A glutamate on one helix of acyl carrier protein, here from Pseudomonadota, marked the site: it accepted hydrogen bonds from CDR2 of the starting nanobody, beside a stretch of valine, isoleucine and threonine side chains. Every structure and binding outcome described here was predicted by computation, not measured.

Target sequence: MDSAALKEKLIAVLGQIQADSGLECPPLTGATKPIENLPKFDSKVWPVATTILATETGATIPNDVNIFVDETTKLPRSIDEIAAFVCALLKKQSEKEAAAA

Starting nanobody: QVQLVESGGGLVRPGGSLRLSCAASGSTRGIVVMGWYRQAPGKQRELVARITRSGGTNYADSVKGRFTISRDNAKNAVYLQMNSLKPEDTAVYYCNAMVLGDDFYEYWGQGTQVTVSS

Computed backbone of the complex, before any changes:
Amino acid sequence: MDSAALKEKLIAVLGQIQADSGLECPPLTGATKPIENLPKFDSKVWPVATTILATETGATIPNDVNIFVDETTKLPRSIDEIAAFVCALLKKQSEKEAAAA
Amino acid sequence: QVQLVESGGGLVRPGGSLRLSCAASGSTRGIVVMGWYRQAPGKQRELVARITRSGGTNYADSVKGRFTISRDNAKNAVYLQMNSLKPEDTAVYYCNAMVLGDDFYEYWGQGTQVTVSS
């Protein structure tokens, strides 16, 4: 799955979460930072969003990995950055599976 | 406010097949993910398979190619087709639902025993 397709899925997941929670969803772009720009997008919701995205993409996202915050810098990620991060996880996963075969 | 009831477990020989079913009732409109987990004696509960409302799926490595998760939105049901069963698949299998509304909720069924033995 390429980064553009993953970004589209991420946007759909975030929109679905806001709608299912009865919350407004501002226009979502690659520059949007979910933690900063989405109402009530807090740490209770991050695991649900991560689970849906991982399931939609086939990615394995470890429980100790935060896709919404860069833990080294403590800065929130934009949608573009999240998509790139998950895309990199998918590439590593695919490479490990090919090597183990 | 969601109840999950599993069925379809039982005893099967190695190489055999079983189909698990999970019916959801109650306030099911907010269900965003359903899935199957399993717990063998003395082990931690582990993910087997998940399916999203849009039909995306994810599987544990140990079951890929052998198990298939599917759903019927009209019946609010999820199924696990288990083929090529091995003794290592012996566990209590739990249905799980993630529900999103005003807050996040996770619900579990009571479990159904699957035993793979000669």

Numbering runs sequentially along each chain, without an antibody scheme. Each mutant was made from the baseline, the best design up to that point.

## Mutant 1: T52N and L100F

Introducing T52N and L100F was predicted to lower binding sharply. The binder's Thr52, in CDR2, had hydrogen-bonded to that glutamate, Glu56, and rested against target Ile52 and Thr55, while Leu100 in CDR3 met target Ile17. The mutant could not be placed reliably, so neither edit could be singled out, and both were dropped.

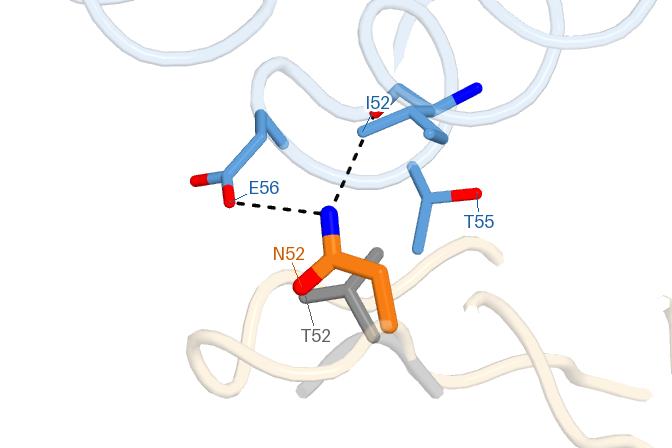
T52N beside target Ile52, Thr55 and Glu56, with the old side chain gray, the new one orange and target residues blue. The close-ups each come from a single predicted structure, whose polar contacts are dashed; the discussion ignores those that don't recur across predictions.

## Mutant 2: M98N and L100N

Once M98N and L100N were introduced, the modelled interaction weakened greatly. These CDR3 positions had covered target Thr51 and Ile17, respectively. No dependable complex emerged, but short polar amides would plausibly be poor substitutes for that hydrophobic packing.

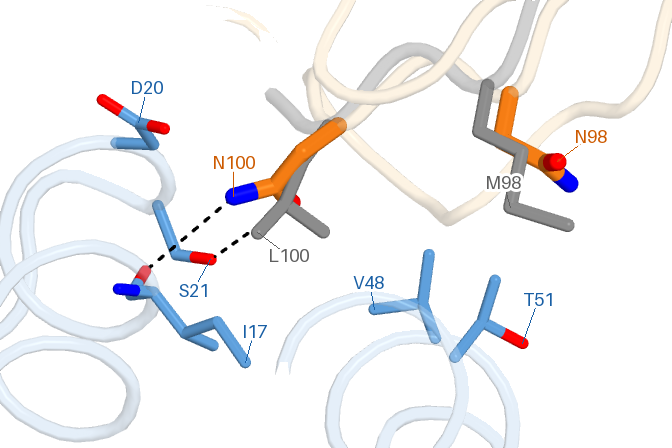
M98N and L100N with target Ile17, Val48 and Thr51.

## Mutant 3: N58Y and F104I

With N58Y and F104I, the binder was predicted to hold the target more firmly, and this became the baseline. In CDR2, Asn58 had hydrogen-bonded to the backbone of target Ala59; tyrosine kept the contact with target Thr55, reached Gly58 and bonded to Thr60 instead. In CDR3, Phe104 had met target Val48, whereas isoleucine also reached Lys44 and Val45. Binder Met98 picked up Val48 too. Either edit could have supplied the gain.

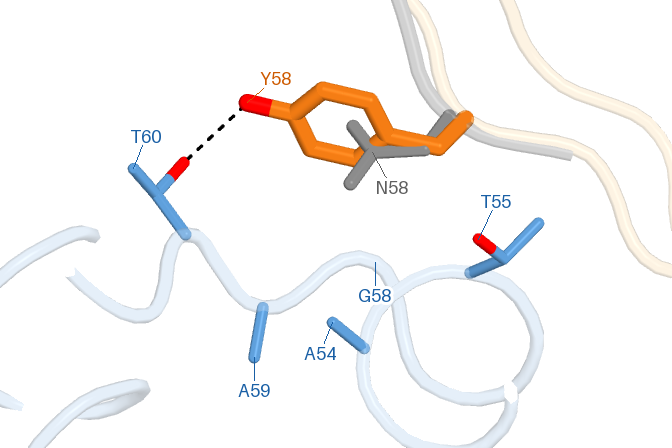
N58Y with target Thr55, Gly58, Ala59 and Thr60.

## Mutant 4: G56N and L100F

In the G56N and L100F variant, predicted recognition was far poorer than in the baseline, with no trustworthy placement. CDR2's Gly56 had grazed target Thr55 and Glu56, and binder Leu100 had lain against target Ile17 and Asp20. A second collapse involving L100F suggested that the ring fitted badly, although it was never tested alone.

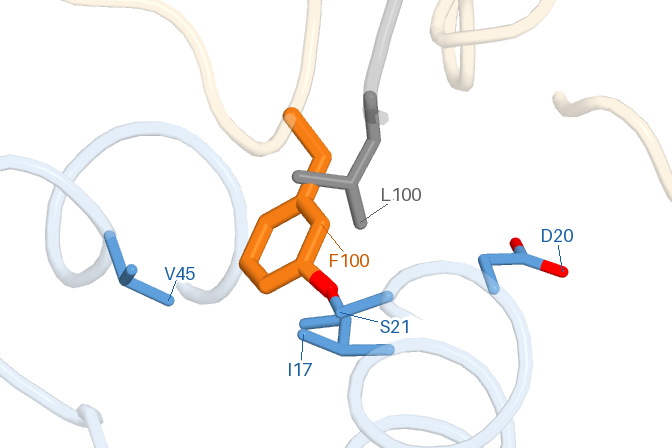
L100F with target Ile17, Asp20, Ser21 and Val45.

## Mutant 5: T57Y and I104V

Introducing T57Y and I104V left predicted binding about the same, and the baseline stood. CDR2 position 57 only brushed target Thr55 with either side chain. Binder Val104 gave up target Lys44 but kept Val45 and Val48, while Val33 in CDR1 gained target Ile52. The lysine contact looked dispensable.

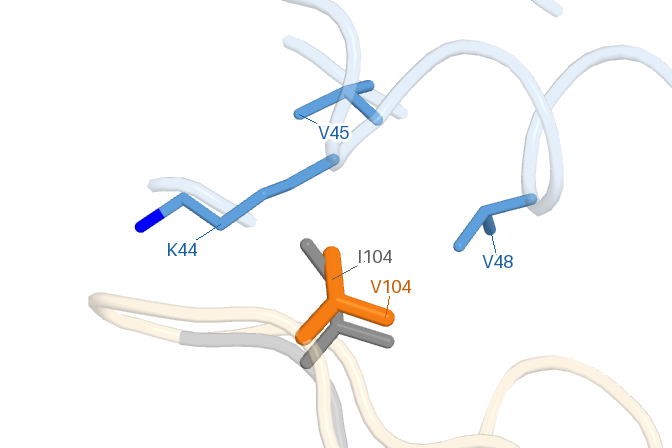
I104V with target Lys44, Val45 and Val48.

## Mutant 6: R50K and G56P

Once R50K and G56P entered CDR2, the computed interaction weakened severely, leaving no credible complex to inspect. Binder Arg50 had leaned on target Thr51. Lysine keeps the charge but lacks the flat guanidinium group, and proline restricts a backbone that glycine leaves free, so either could have unsettled the loop.

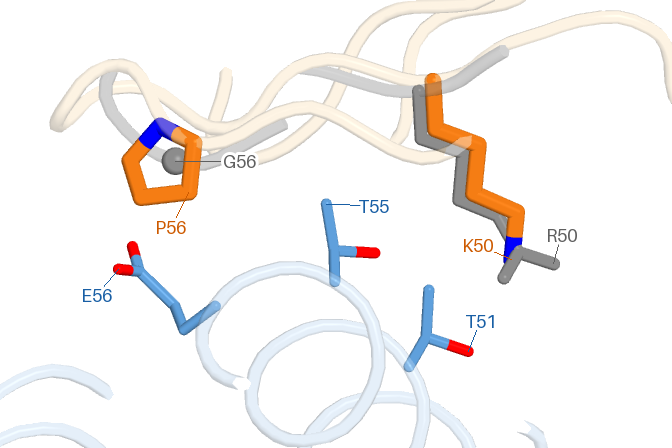
R50K and G56P with target Thr51, Thr55 and Glu56.

## Mutant 7: I51Y and M98A

With I51Y and M98A, the binder was expected to hold the target far less firmly, and its position was uncertain. Its Met98 had spanned target Val48 and Thr51, probably beyond alanine's reach. Its Ile51 had scarcely met target Thr55, but a bulky tyrosine there might have disturbed the base of CDR2.

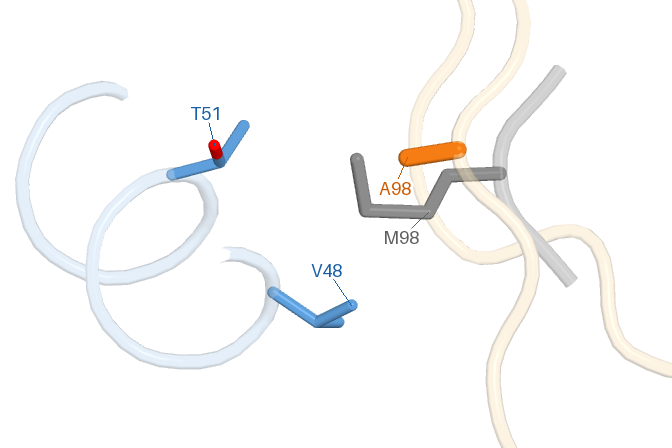
M98A with target Val48 and Thr51.

## Mutant 8: Y58E and D103G

In the Y58E and D103G variant, modelled recognition fell far below the baseline, and no reliable arrangement was found. Glutamate replaced the ring that had lain over target Thr55 and Gly58, perhaps adding an unwelcome charge near an acidic surface. CDR3's Asp103 had only skimmed target Lys44, though glycine could have loosened that loop.

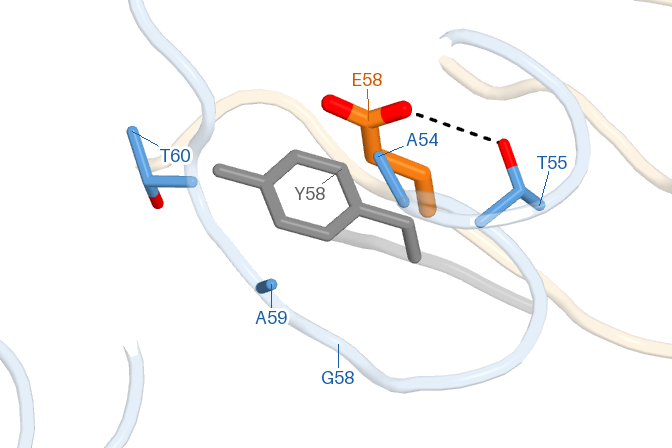
Y58E with target Thr55, Gly58 and Thr60.

## Mutant 9: R50K and T57F

Introducing R50K and T57F lowered predicted binding drastically, again without an interpretable complex. Binder position 57, at the edge of target Thr55, had already accepted tyrosine. Suspicion therefore fell on losing the binder's Arg50 against target Thr51, though no mutant isolated that edit.

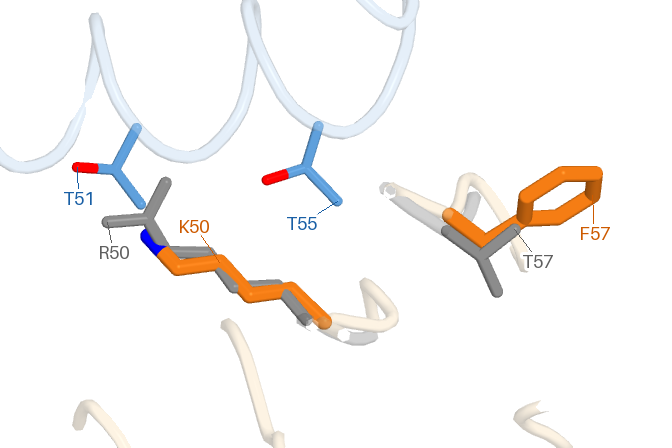
R50K and T57F with target Thr51 and Thr55.

## Mutant 10: L100I and G101A

Once L100I and G101A were introduced, the predicted interaction strengthened, and both were carried forward. Binder Ile100 kept leucine's contacts with target Ile17 and Asp20 and added Ser21 and Val48. Ala101, like glycine, hardly touched target Asp20 and Ser21. Elsewhere, binder Val33 gained target Ile52, and binder Ile104 lost target Lys44. Branching nearer the backbone may have fitted better between the helices, but alanine might also have steadied CDR3.

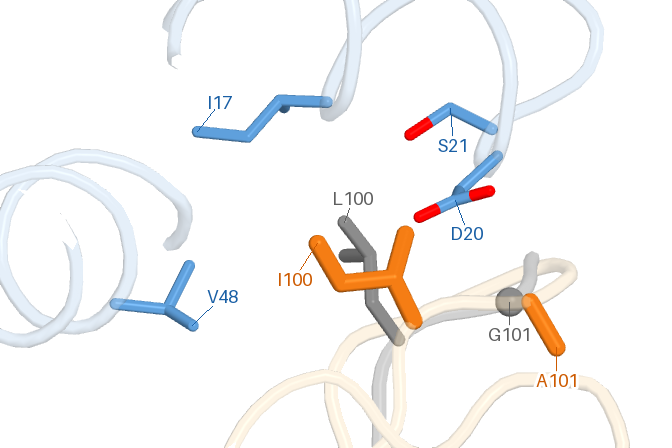
L100I and G101A with target Ile17, Asp20, Ser21 and Val48.

## Mutant 11: T52S and I100L

With T52S and I100L, the binder held the target about as firmly in the prediction, so the baseline stayed. Its Leu100 let go of target Ser21 and Val48. Its Ser52 lost target Ile52 but kept the Glu56 hydrogen bond. Nearby, binder Thr57 formed a backbone-to-backbone hydrogen bond with target Thr55, and binder Tyr58 shifted from Thr55 to Ala59. A gain in CDR2 may have offset a loss in CDR3.

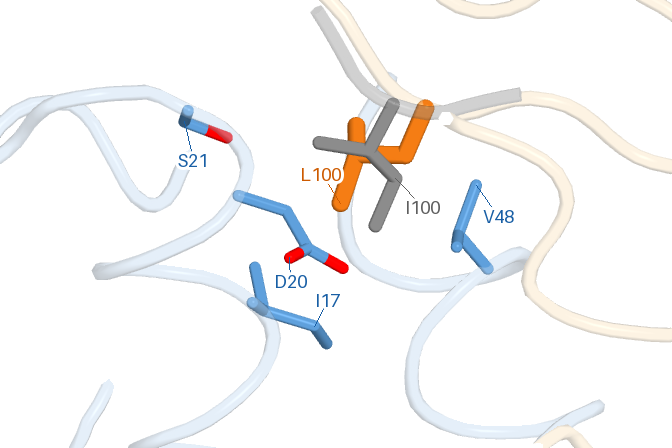
I100L with target Ile17, Asp20, Ser21 and Val48.

## Mutant 12: G56Y and Y58L

In the G56Y and Y58L variant, computed recognition was poorer than in the baseline. Binder Tyr56 settled against target Thr55 and Glu56 and hydrogen-bonded to Lys9. Binder Leu58 preserved the old packing but could not bond to target Thr60, and framework Lys64 lost its salt bridge to target Glu97. The polar losses apparently outweighed the new contacts.

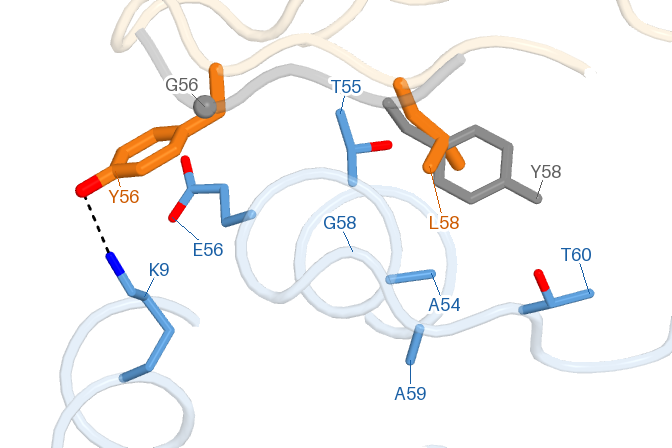
G56Y and Y58L with target Lys9, Thr55, Glu56, Gly58 and Thr60.

## Mutant 13: Y58F and A101F

Introducing Y58F and A101F was predicted to lower binding. Binder Phe58 still covered target Thr55 and Gly58 but lacked the hydroxyl that had bonded to Thr60. Binder Phe101, despite its size, remained marginal to target Asp20 and Ser21. The missing hydrogen bond was the simplest explanation, although a cost from A101F could not be excluded.

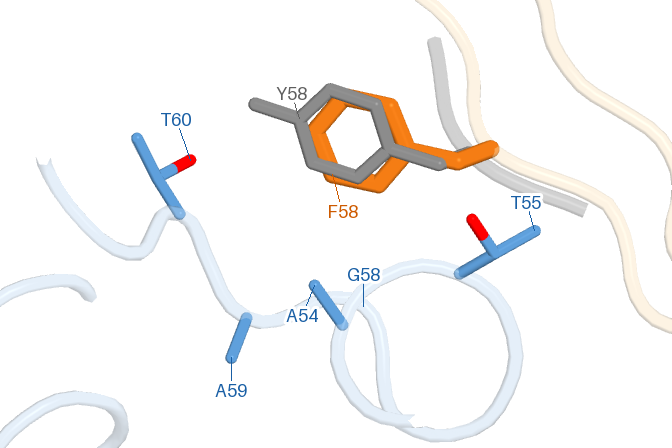
Y58F with target Thr55, Gly58 and Thr60.

## Mutant 14: G56T and T57S

Once G56T and T57S were introduced, the modelled interaction weakened. Binder Thr56 gained packing and a hydrogen bond with target Glu56, position 57 stayed peripheral, and binder Thr52 lost target Ile52. These contacts did not clearly explain the decline; CDR2 may have needed glycine's backbone freedom.

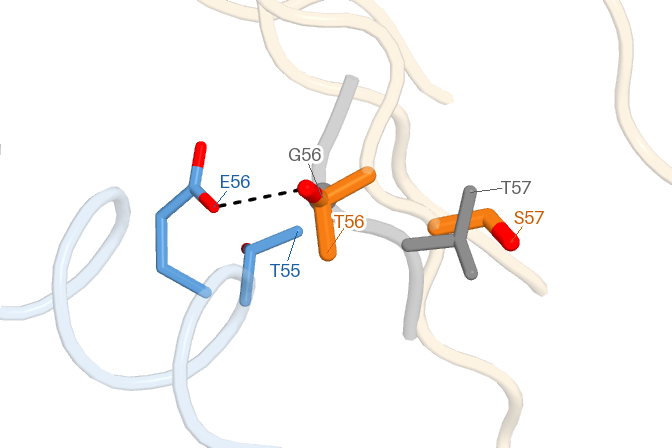
G56T and T57S with target Thr55 and Glu56.

## Mutant 15: M34V and T52S

With M34V and T52S, the binder was predicted to grip more firmly, making this the new baseline. CDR1 position 34 had no steady target contact before or after. Binder Ser52 again gave up target Ile52 while keeping Thr55 and the Glu56 hydrogen bond. The backbone bond from binder Thr57 to target Thr55 returned, as did the shift of binder Tyr58 to target Ala59. Serine probably let CDR2 reseat, though an indirect contribution from M34V remained possible.

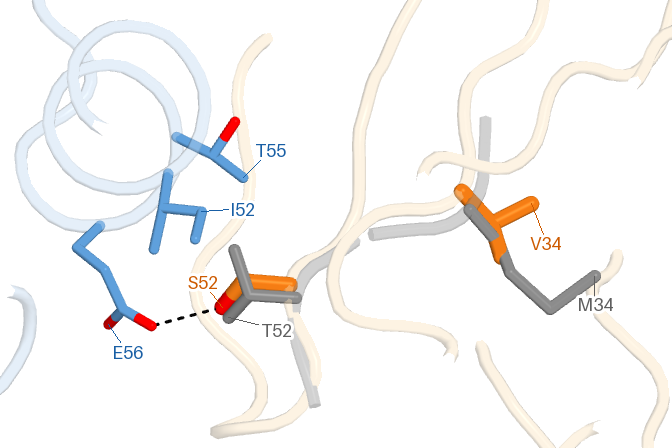
T52S and M34V with target Ile52, Thr55 and Glu56.

## Mutant 16: I51V and I104L

In the I51V and I104L variant, predicted recognition was poorer, and neither edit was kept. Binder position 51 still only grazed target Thr55. Binder Leu104 reached target Lys44 and Val45 as well as the Val48 that isoleucine had met, so the contacts did not account for the loss.

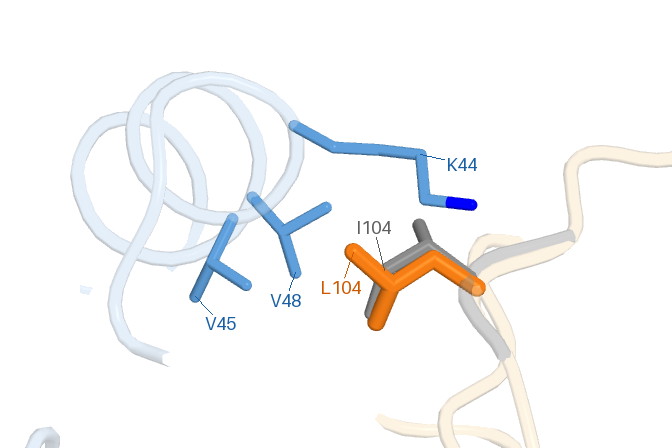
I104L with target Lys44, Val45 and Val48.

## What the predictions favored

The best design was mutant 15, carrying M34V, T52S, N58Y, L100I, G101A and F104I, with predicted binding far better than at the start.

Final nanobody: QVQLVESGGGLVRPGGSLRLSCAASGSTRGIVVVGWYRQAPGKQRELVARISRSGGTYYADSVKGRFTISRDNAKNAVYLQMNSLKPEDTAVYYCNAMVIADDIYEYWGQGTQVTVSS

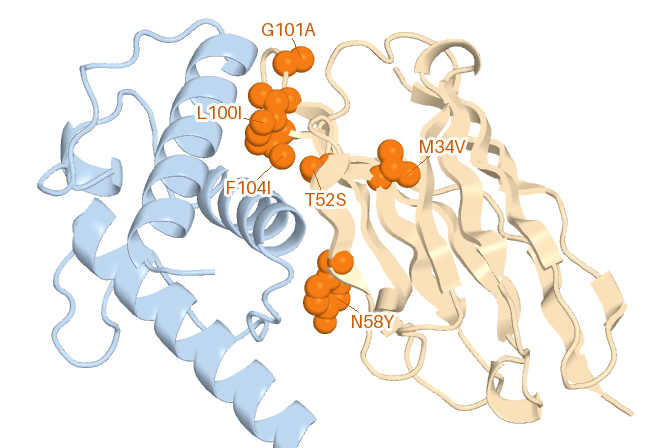
The final complex, with the target pale blue, the binder pale orange and side chains that differ from the start as orange spheres.

The predictions favored aliphatic side chains against the target's helices: binder Ile100 between target Ile17 and Val48, Ile104 on target Val48, Met98 across target Val48 and Thr51, and CDR1's Val32 and Val33 on target Ile52. In CDR2 they favored a small hydroxyl side chain at 52 for target Glu56, arginine at 50 against target Thr51 and Thr55, glycine at 56, and tyrosine at 58, which supplied both packing and a hydrogen bond to target Thr60. Binder Arg53, Ser54 and Lys64 made polar links to target Asp20, Glu56 and Glu97, respectively, but were never varied.

Designs fared worse with lysine at binder position 50, asparagine at 52, short side chains at 98, phenylalanine or asparagine at 100, or any tested replacement of Ile51, Gly56 or Tyr58. Because edits came in pairs, these preferences remained inferences, and extra contacts alone did not ensure better predicted binding.